A lone tryptophan sits on the helical face of the target, a Sphingomonadales protein containing an RNA polymerase sigma-70 region 2 domain. Around it lies a mix of hydrophobic, polar and charged side chains, and the binder modelled against this face is a nanobody. All structures and binding changes here are computed, not measured in the lab.

Target sequence: MSFDDVIRSHSGLLSRIALAYEADPSQREDLKQEIVLAVWRALPSFRGQSSLKTYVASIAQKRAVTHVSRRVRSPVTEELDEELPTADLQPDEAAIVADRRARLLAAMRELSVAQRETATLMLEGFSFIEIGETLGITANAAMLRCQRAKASLVEHMGAAHGR

Starting nanobody: EVQLAESGGGLVEPGGSLRLSCAASGRGASRRLLGWGRQAPGKQRELVATISSSGSTYYVDSVKGRFTISRDNAKNTVYLQMNSLKPEDTAVYYCNALDLWTIDGGERSWGQGTQVTVSS

Folding the sequences together gives this model.
């Protein structure tokens, strides 16, 4: 499988990881480029020790964490239209969906790095075993982190407790 | 769409040097991953070197230490300085741009190519 095939088949995953870690469109494009270079650098070392998906996700997460540690966070939130949302929504439904996406992304960016790594993979549909392989933790630790990340996301999305 | 025009190819003796240039034009050219690939006779095209919009680089092992990629974002131009050339470097060299925001999840555009021949 060529490098271009790997990038094309994982482009959604890589884009959504970048989106979880960087709100500014210009800096997010820079992050995506750095992720792609990191994947290119790492592919010759892949020996099938995991699925290609978990290998690529691990590289992307590590690079995204490094990016966040080195920069000032942007307060601007952007919609997820680059991932081809459905065209069937009515105008008022599209506004509600867009607002929920923006609030979810903002909440994701408020999580600790450990919770965000886990939550990002959870939302991508990774199993607890796959999350554990990607992050180098046990599946049980991944499950516990997912539980805490879900609770934090609900809190940050403005769900007022009993109020 | 990004358009790419290569120049600087030619015939050179082993150990010699060449500098390839590629003018990139079109929307967002300055914000793309730019690079060089090559296709030797009877072989598949391979990526050789890549440079990000922020200047980060990657090279395949066969050219590390001999080739240097650089870019001038004000001119939307990418360069490949090739030193210590070997007969094995003989190929058509293609400039390329990777667009990570397409509907199909990433499209690489290629130029028309410039011939590099290393022989005595």
């Amino acid at each position: 499988m060529s490098f271009d095939d790997v990038i094309r088949s994982h482009s959604g995953l890589l884009s959504r990881i970048a989106l979880a870690y960087e709100a500014d469109p210009s800096q997010r494009e820079d992050l995506k480029q750095e992720i792609v270079l990191a994947v290119w650098r790492a592919l010759p070392s892949f020996r099938g020790q995991s699925s290609l998906k978990t290998y690529v996700a691990s590289i992307a997460q590590k690079r995204a964490v490094t990016h966040v540690s080195r920069r000032v966070r942007s307060p601007v939130t952007e919609e997820l239209d680059e991932e081809l949302p459905t065209a069937d929504l009515q105008p008022d439904e599209a506004a509600i969906v867009a607002d929920r996406r923006a609030r979810l992304l903002a909440a994701m960016r408020e999580l600790s790095v450990a919770q965000r790594e886990t939550a990002t993979l959870m939302l991508e549909g990774f199993s607890f075993i796959e999350i554990g392989e990607t992050l180098g933790i046990t599946a049980n630790a991944a499950m516990l982190r997912c539980q805490r990340a879900k609770a934090s996301l609900v809190e940050h999305m403005g769900a007022a407790h009993g109020r | 769409e990004v358009q790419l025009a290569e120049s600087g190819g030619g015939l050179v003796e082993p150990g010699g040097s060449l500098r390839l240039s590629c003018a990139a034009s079109g929307r967002g050219a300055s914000r793309r991953l730019l690079g060089w690939g090559r296709q030797a006779p009877g072989k598949q095209r391979e990526l050789v070197a890549t440079i990000s919009s922020s200047g980060s680089t990657y090279y395949v092992d066969s050219v590390k230490g001999r080739f240097t990629i650089s870019r001038d974002n004000a001119k939307n131009t990418v360069y490949l300085q090739m030193n210590s050339l070997k007969p094995e470097d003989t190929a058509v060299y293609y400039c390329n741009a990777l667009d990570l925001w397409t509907i199909d999840g990433g499209e690489r555009s290629w130029g028309q190519g410039t011939q590099v021949t290393v022989s005595s």

Numbering is sequential along each chain, not by an antibody scheme. The tryptophan is the target's W40, which the starting binder meets with L47, T50 and Y58. Substitutions are always in the binder, and each trial is made from and compared with the current lead, initially the starting design.

## Trial 1

L33->Y in CDR1 is predicted to be severely damaging. The leucine lies against target Q33, V36 and L37, whereas the tyrosine variant has no reliable pose. A larger ring with a polar tip may fit this mostly hydrophobic patch poorly.

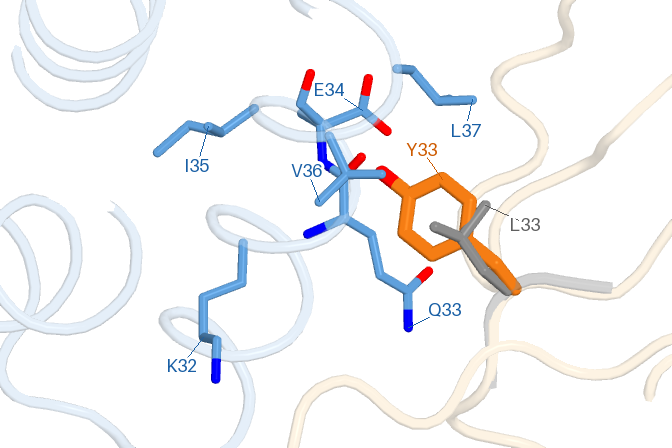
L33->Y overlaid on the earlier pose near target Q33, V36 and L37, with the old side chain gray, the new one orange and target residues blue. The close-ups each come from a single predicted structure, whose polar contacts are dashed; a bond that most other predictions lack is treated as absent in the text.

## Trial 2

With R31->Y in CDR1, predicted binding is reduced. The arginine forms a salt bridge with target D30 and hydrogen bonds to S26, while its backbone bonds to target Q33. Tyrosine cannot supply the charge, which may be why the variant's placement is uncertain.

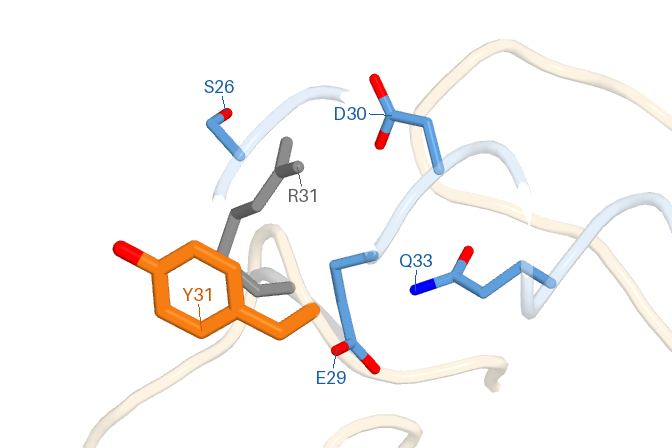
R31->Y overlaid on the earlier pose near target S26, E29, D30 and Q33.

## Trial 3

R32->Q and L33->I together are predicted to diminish binding sharply. Binder R32 only grazes target Q33, while L33 covers the hydrophobic patch. No dependable pose emerges, so the lost charge cannot be separated from the altered branching.

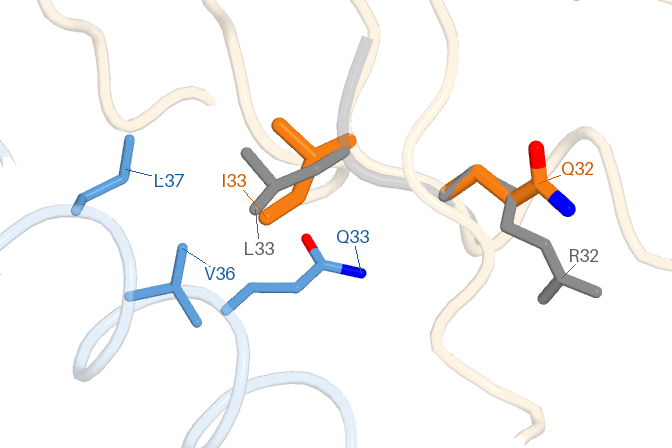
R32->Q and L33->I overlaid on the earlier pose beside target Q33, V36 and L37.

## Trial 4

S54->R in CDR2 is predicted to be advantageous. The serine's hydrogen bond to target E34 gives way to arginine packing against target D30. A long, positive side chain plausibly suits this acidic stretch, even though binder L47 and R108 stop packing against target F3 and D4, respectively. This variant becomes the current lead.

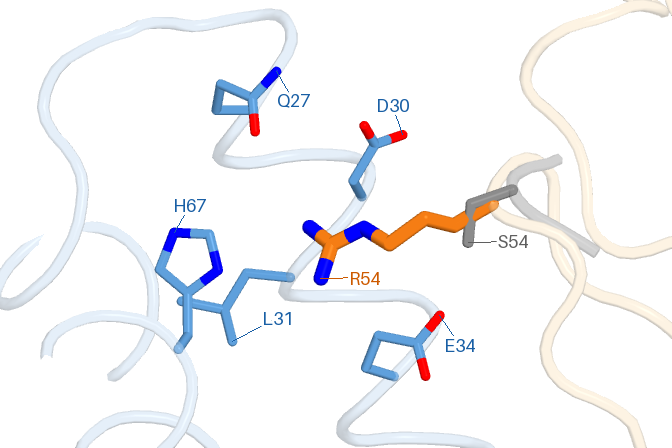
S54->R with target Q27, D30, L31, E34 and H67.

## Trial 5

Predicted binding is greatly reduced by T57->E in CDR2 with L100->D and G105->Q in CDR3. In the current lead, the T57 backbone bonds to target R41, L100 rests on target K32, Q33 and V36, and G105 skims target R8 and S11. The variant cannot be placed with confidence. Putting a charge where leucine packs is a likely cost, but it is not tested alone.

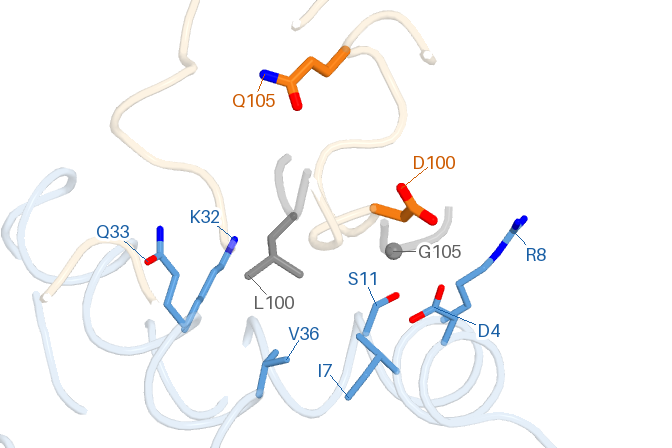
L100->D and G105->Q overlaid on the earlier pose near target R8, S11, K32, Q33 and V36.

## Trial 6

Y58->A in CDR2, with T102->G and I103->F in CDR3, is predicted to boost binding. Alanine still meets target W40 and R41, so that contact does not need a ring. G102 now brushes target K32, F103 has no consistent contact, and binder L47 regains target F3. Less bulk may let the surfaces settle together, though no single substitution can take the credit. All three enter the current lead.

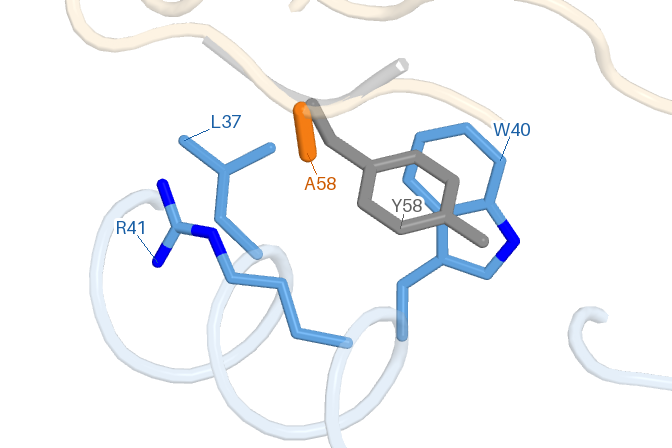
Y58->A beside target L37, W40 and R41.

## Trial 7

The combination of R31->H, L33->Q and W101->Y is predicted to be highly damaging. Beforehand, the R31 backbone bonds to target Q33, L33 fills its patch, and W101 in CDR3 only lightly touches target E29 and K32. Afterwards there is no trustworthy pose. Lost hydrophobic packing at position 33 and lost charge at 31 are both possible causes.

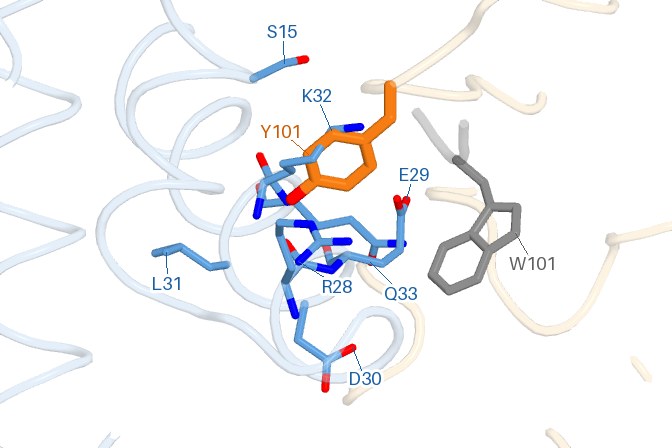
W101->Y overlaid on the earlier pose near target E29, K32 and Q33.

## Trial 8

S52->Q in CDR2 with G105->L is predicted to diminish binding substantially. Glutamine keeps the serine's packing on target Q33 and adds a hydrogen bond to the target D30 backbone, while leucine only skims target R8 and S11. However, binder S53 and S56 lose their bonds to target D30 and E34, respectively. The longer side chain at 52 may gain its bond by displacing its neighbours.

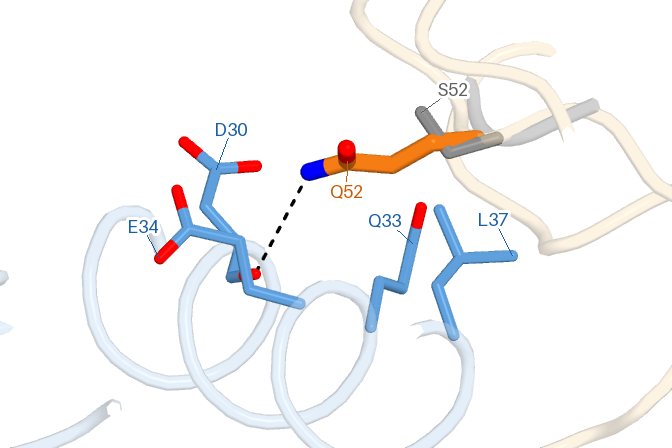
S52->Q among target D30, Q33, E34 and L37.

## Trial 9

With S53->H, R54->H and G105->Y, predicted binding is essentially unchanged. H53 retains the backbone bond to target Q33 but loses the serine's side-chain bonds to D30 and Q33. H54 offers target D30 a hydrogen bond in place of the salt bridge R54 makes in the current lead, and binder S52 stops packing on target Q33.

Meanwhile, Y105 reaches target I7, S11, L14 and K32, the binder's G102 backbone bonds to K32, and its F103 meets target G12. Binder D99 also comes close to the like-charged target E29. Gains and losses may cancel, and the current lead stays.

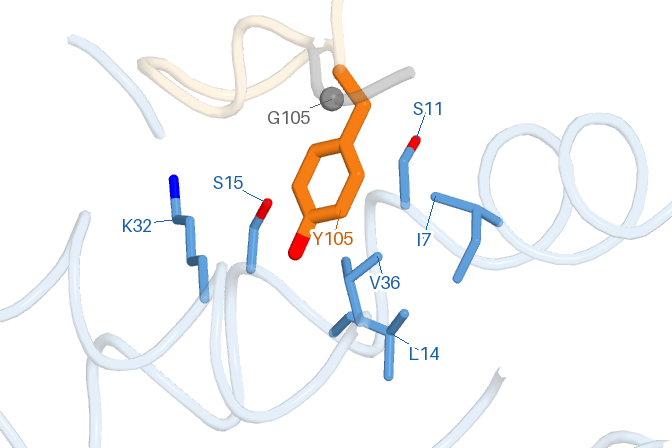
G105->Y with target I7, S11, L14, S15, K32 and V36.

## Trial 10

L33->F, R54->G and G106->R are predicted to be very damaging as a set. They enlarge the residue on target V36 and L37, remove the salt bridge to target D30, and put a positive charge where glycine grazes target R8. Any of these could contribute, and the pose is too uncertain to tell.

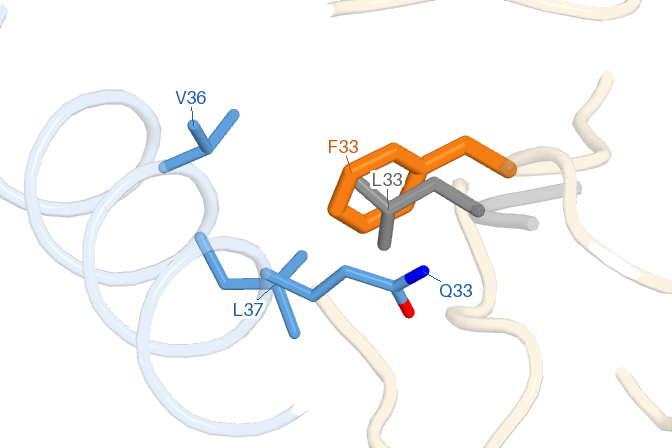
L33->F beside target Q33, V36 and L37.

## Trial 11

Pairing S52->N with R108->Y in CDR3 leaves predicted binding much reduced. S52 sits against target Q33 and R108 forms a salt bridge with target D4, but the variant has no convincing pose. Crowding in CDR2 and the missing charge pair are both reasonable suspects.

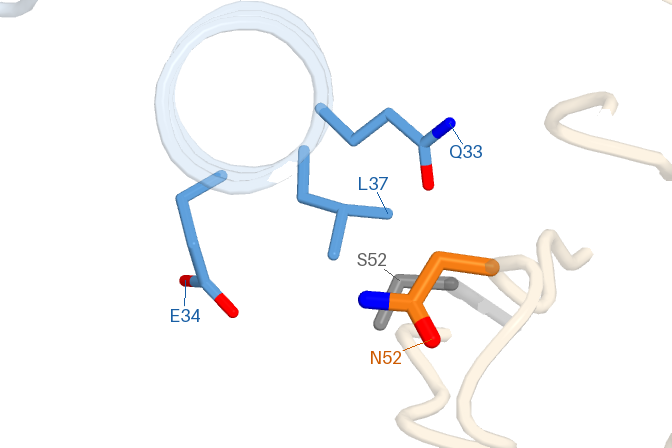
S52->N near target Q33, E34 and L37.

## Trial 12

L33->H alone is predicted to diminish binding steeply. Leucine's packing on target Q33, V36 and L37 gives way to an unresolved pose. As with tyrosine, a polar ring appears to be a poor match for the valine and leucine opposite.

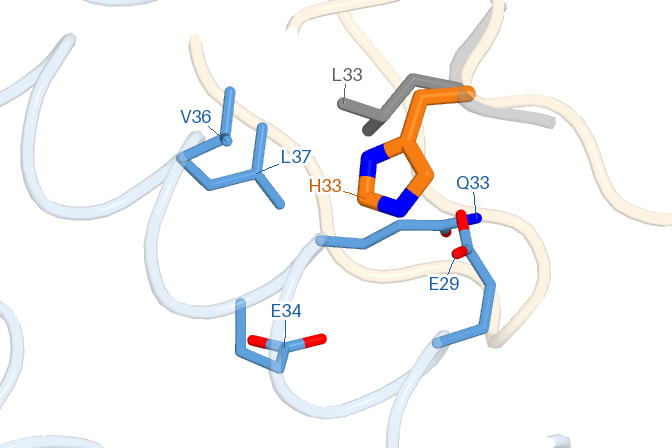
L33->H overlaid on the earlier pose near target Q33, V36 and L37.

## Trial 13

R31->I is predicted to be strongly damaging. The backbone hydrogen bond to target Q33 survives, so the contacts do not explain the result. Arginine may contribute through loop shape or general attraction to the nearby acidic residues.

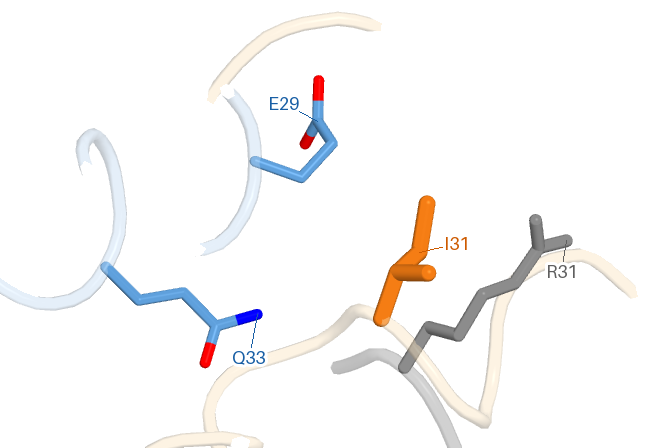
R31->I beside target E29 and Q33.

## Trial 14

Predicted binding is improved by W101->G and G106->A in CDR3. Tryptophan's glancing contact with target E29 and K32 becomes a backbone hydrogen bond to K32, and the A106 backbone bonds to target R8, which glycine only grazed. Binder F103 now packs against target I7, S11 and L14, although S53 loses its bond to target D30. The pair seems to let the loop reseat and put its phenylalanine to use. Both substitutions join the current lead.

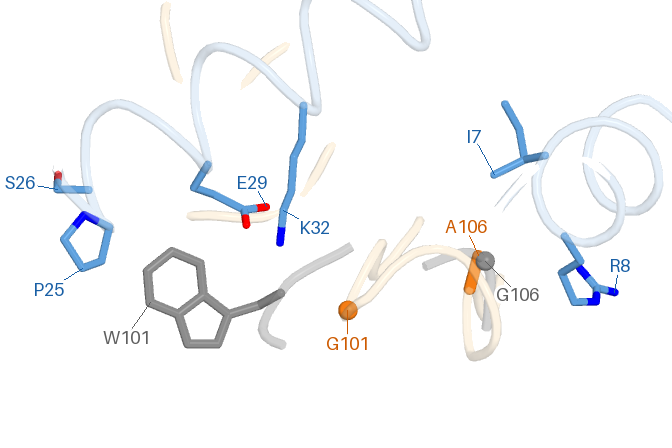
W101->G and G106->A with target I7, R8, E29 and K32.

## Trial 15

R31->Q, R32->N and L33->F are together predicted to diminish binding. Q31 keeps the backbone bond to target Q33, N32 loses a faint contact with it, and F33 covers the same patch as leucine. Binder V60 gains target W40, while T50 loses target L37. Phenylalanine can therefore be accommodated here, and the cost could lie in shifted packing or the two missing positive charges.

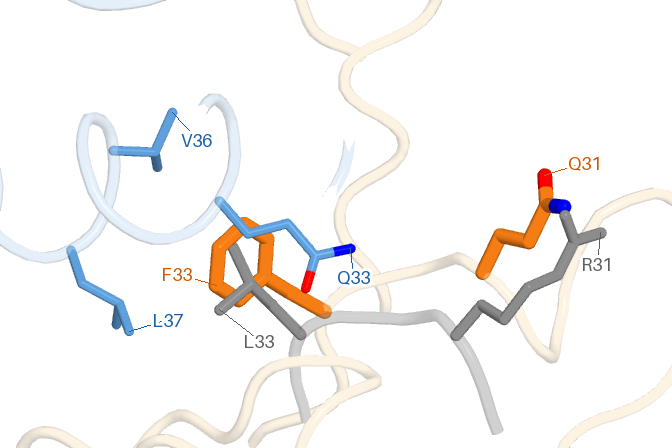
R31->Q and L33->F near target Q33, V36 and L37.

## Trial 16

S52->Y with F103->Q is predicted to be heavily damaging. Tyrosine packs on target Q33 and E34 and bonds to E34, but binder S53 loses both its bonds to Q33. Q103 keeps none of phenylalanine's contacts with target I7, S11, L14, S15, K32 and V36. Both crowding in CDR2 and the lost aromatic packing may contribute.

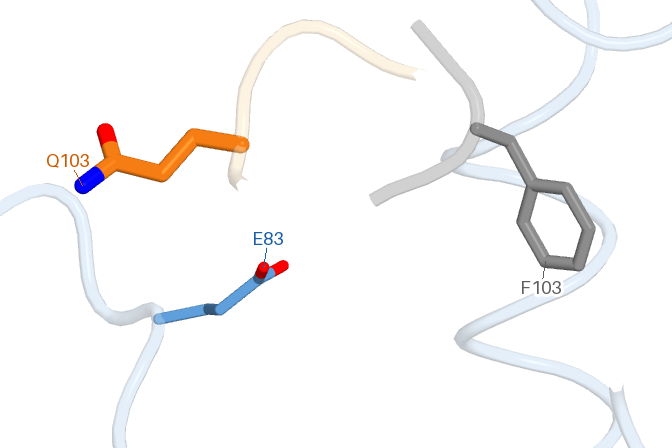
F103->Q with target E83, the old binder overlaid on the new pose.

## Trial 17

A29->I and L33->I in CDR1 are predicted to be tolerated, with little change. Position 29 makes no lasting contact either way, and I33 packs on target Q33, V36 and L37 as leucine does. Binder S52 and V60 pick up target L37 and W40, respectively. Isoleucine thus fits in this setting, so its effect in trial 3 may have depended on R32->Q or the earlier design. The current lead is retained.

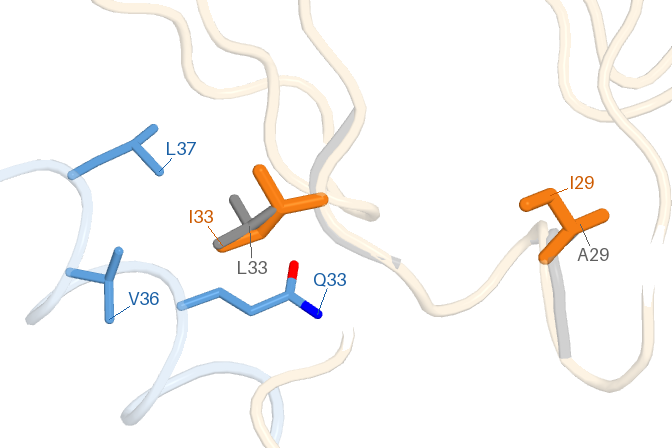
A29->I and L33->I with target Q33, V36 and L37.

## Trial 18

With R54->A, T57->A and A58->I in CDR2, predicted binding is reduced. A54 gives up the packing and salt bridge with target D30 and only brushes target Q33. Position 57 loses its backbone bond to target R41, and I58 packs on target L37 and W40 instead of W40 and R41. The lost polar contacts probably matter, though their shares are unknown.

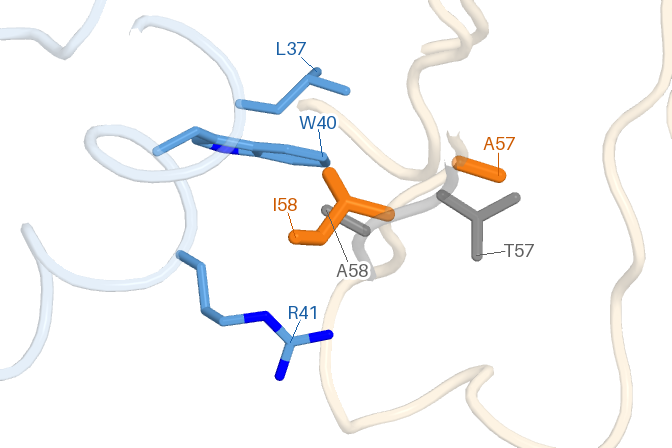
T57->A and A58->I beside target L37, W40 and R41.

## What the predictions favor

The best design comes from trial 14 and carries S54->R, Y58->A, W101->G, T102->G, I103->F and G106->A. Its modelled interface is confident, and its predicted binding is greatly improved over the start.

Final nanobody: EVQLAESGGGLVEPGGSLRLSCAASGRGASRRLLGWGRQAPGKQRELVATISSRGSTAYVDSVKGRFTISRDNAKNTVYLQMNSLKPEDTAVYYCNALDLGGFDGAERSWGQGTQVTVSS

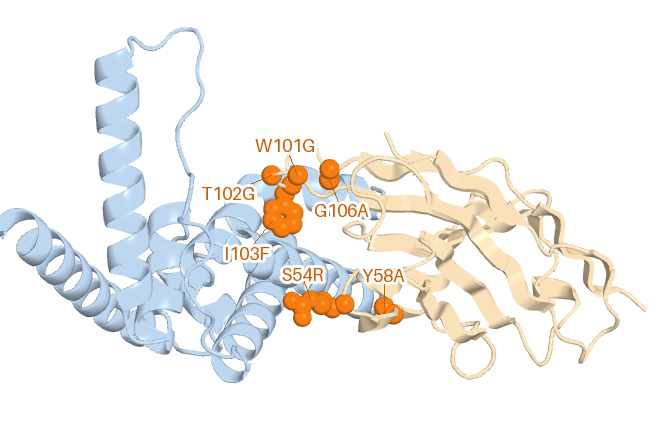
The final complex, with the target pale blue, the binder pale orange and side chains that differ from the start as orange spheres.

The predictions favor hydrophobic cover along the target's helices. Binder position 33 suits leucine, or isoleucine in the final setting, against target Q33, V36 and L37, with L100 packing alongside. Binder L47, T50 and a small A58 meet target W40. In CDR3, F103 covers the surface around target I7 and L14, while small residues at 101 and 106 bring the backbone to target K32 and R8.

At the acidic edges, the models favor arginine: binder R54 pairs with target D30 and R108 with target D4. Only the gain from R54 is isolated by a single substitution. Binder R31 is also best kept, though its contacts do not fully explain why. Serines at 52, 53 and 56 fit around target Q33 and E34, and the T57 backbone holds target R41.

The predictions argue against polar rings at binder position 33 and against replacing R31. On weaker evidence from combined substitutions, they also disfavor enlarging S52 and putting polar or charged side chains at 100 or 103.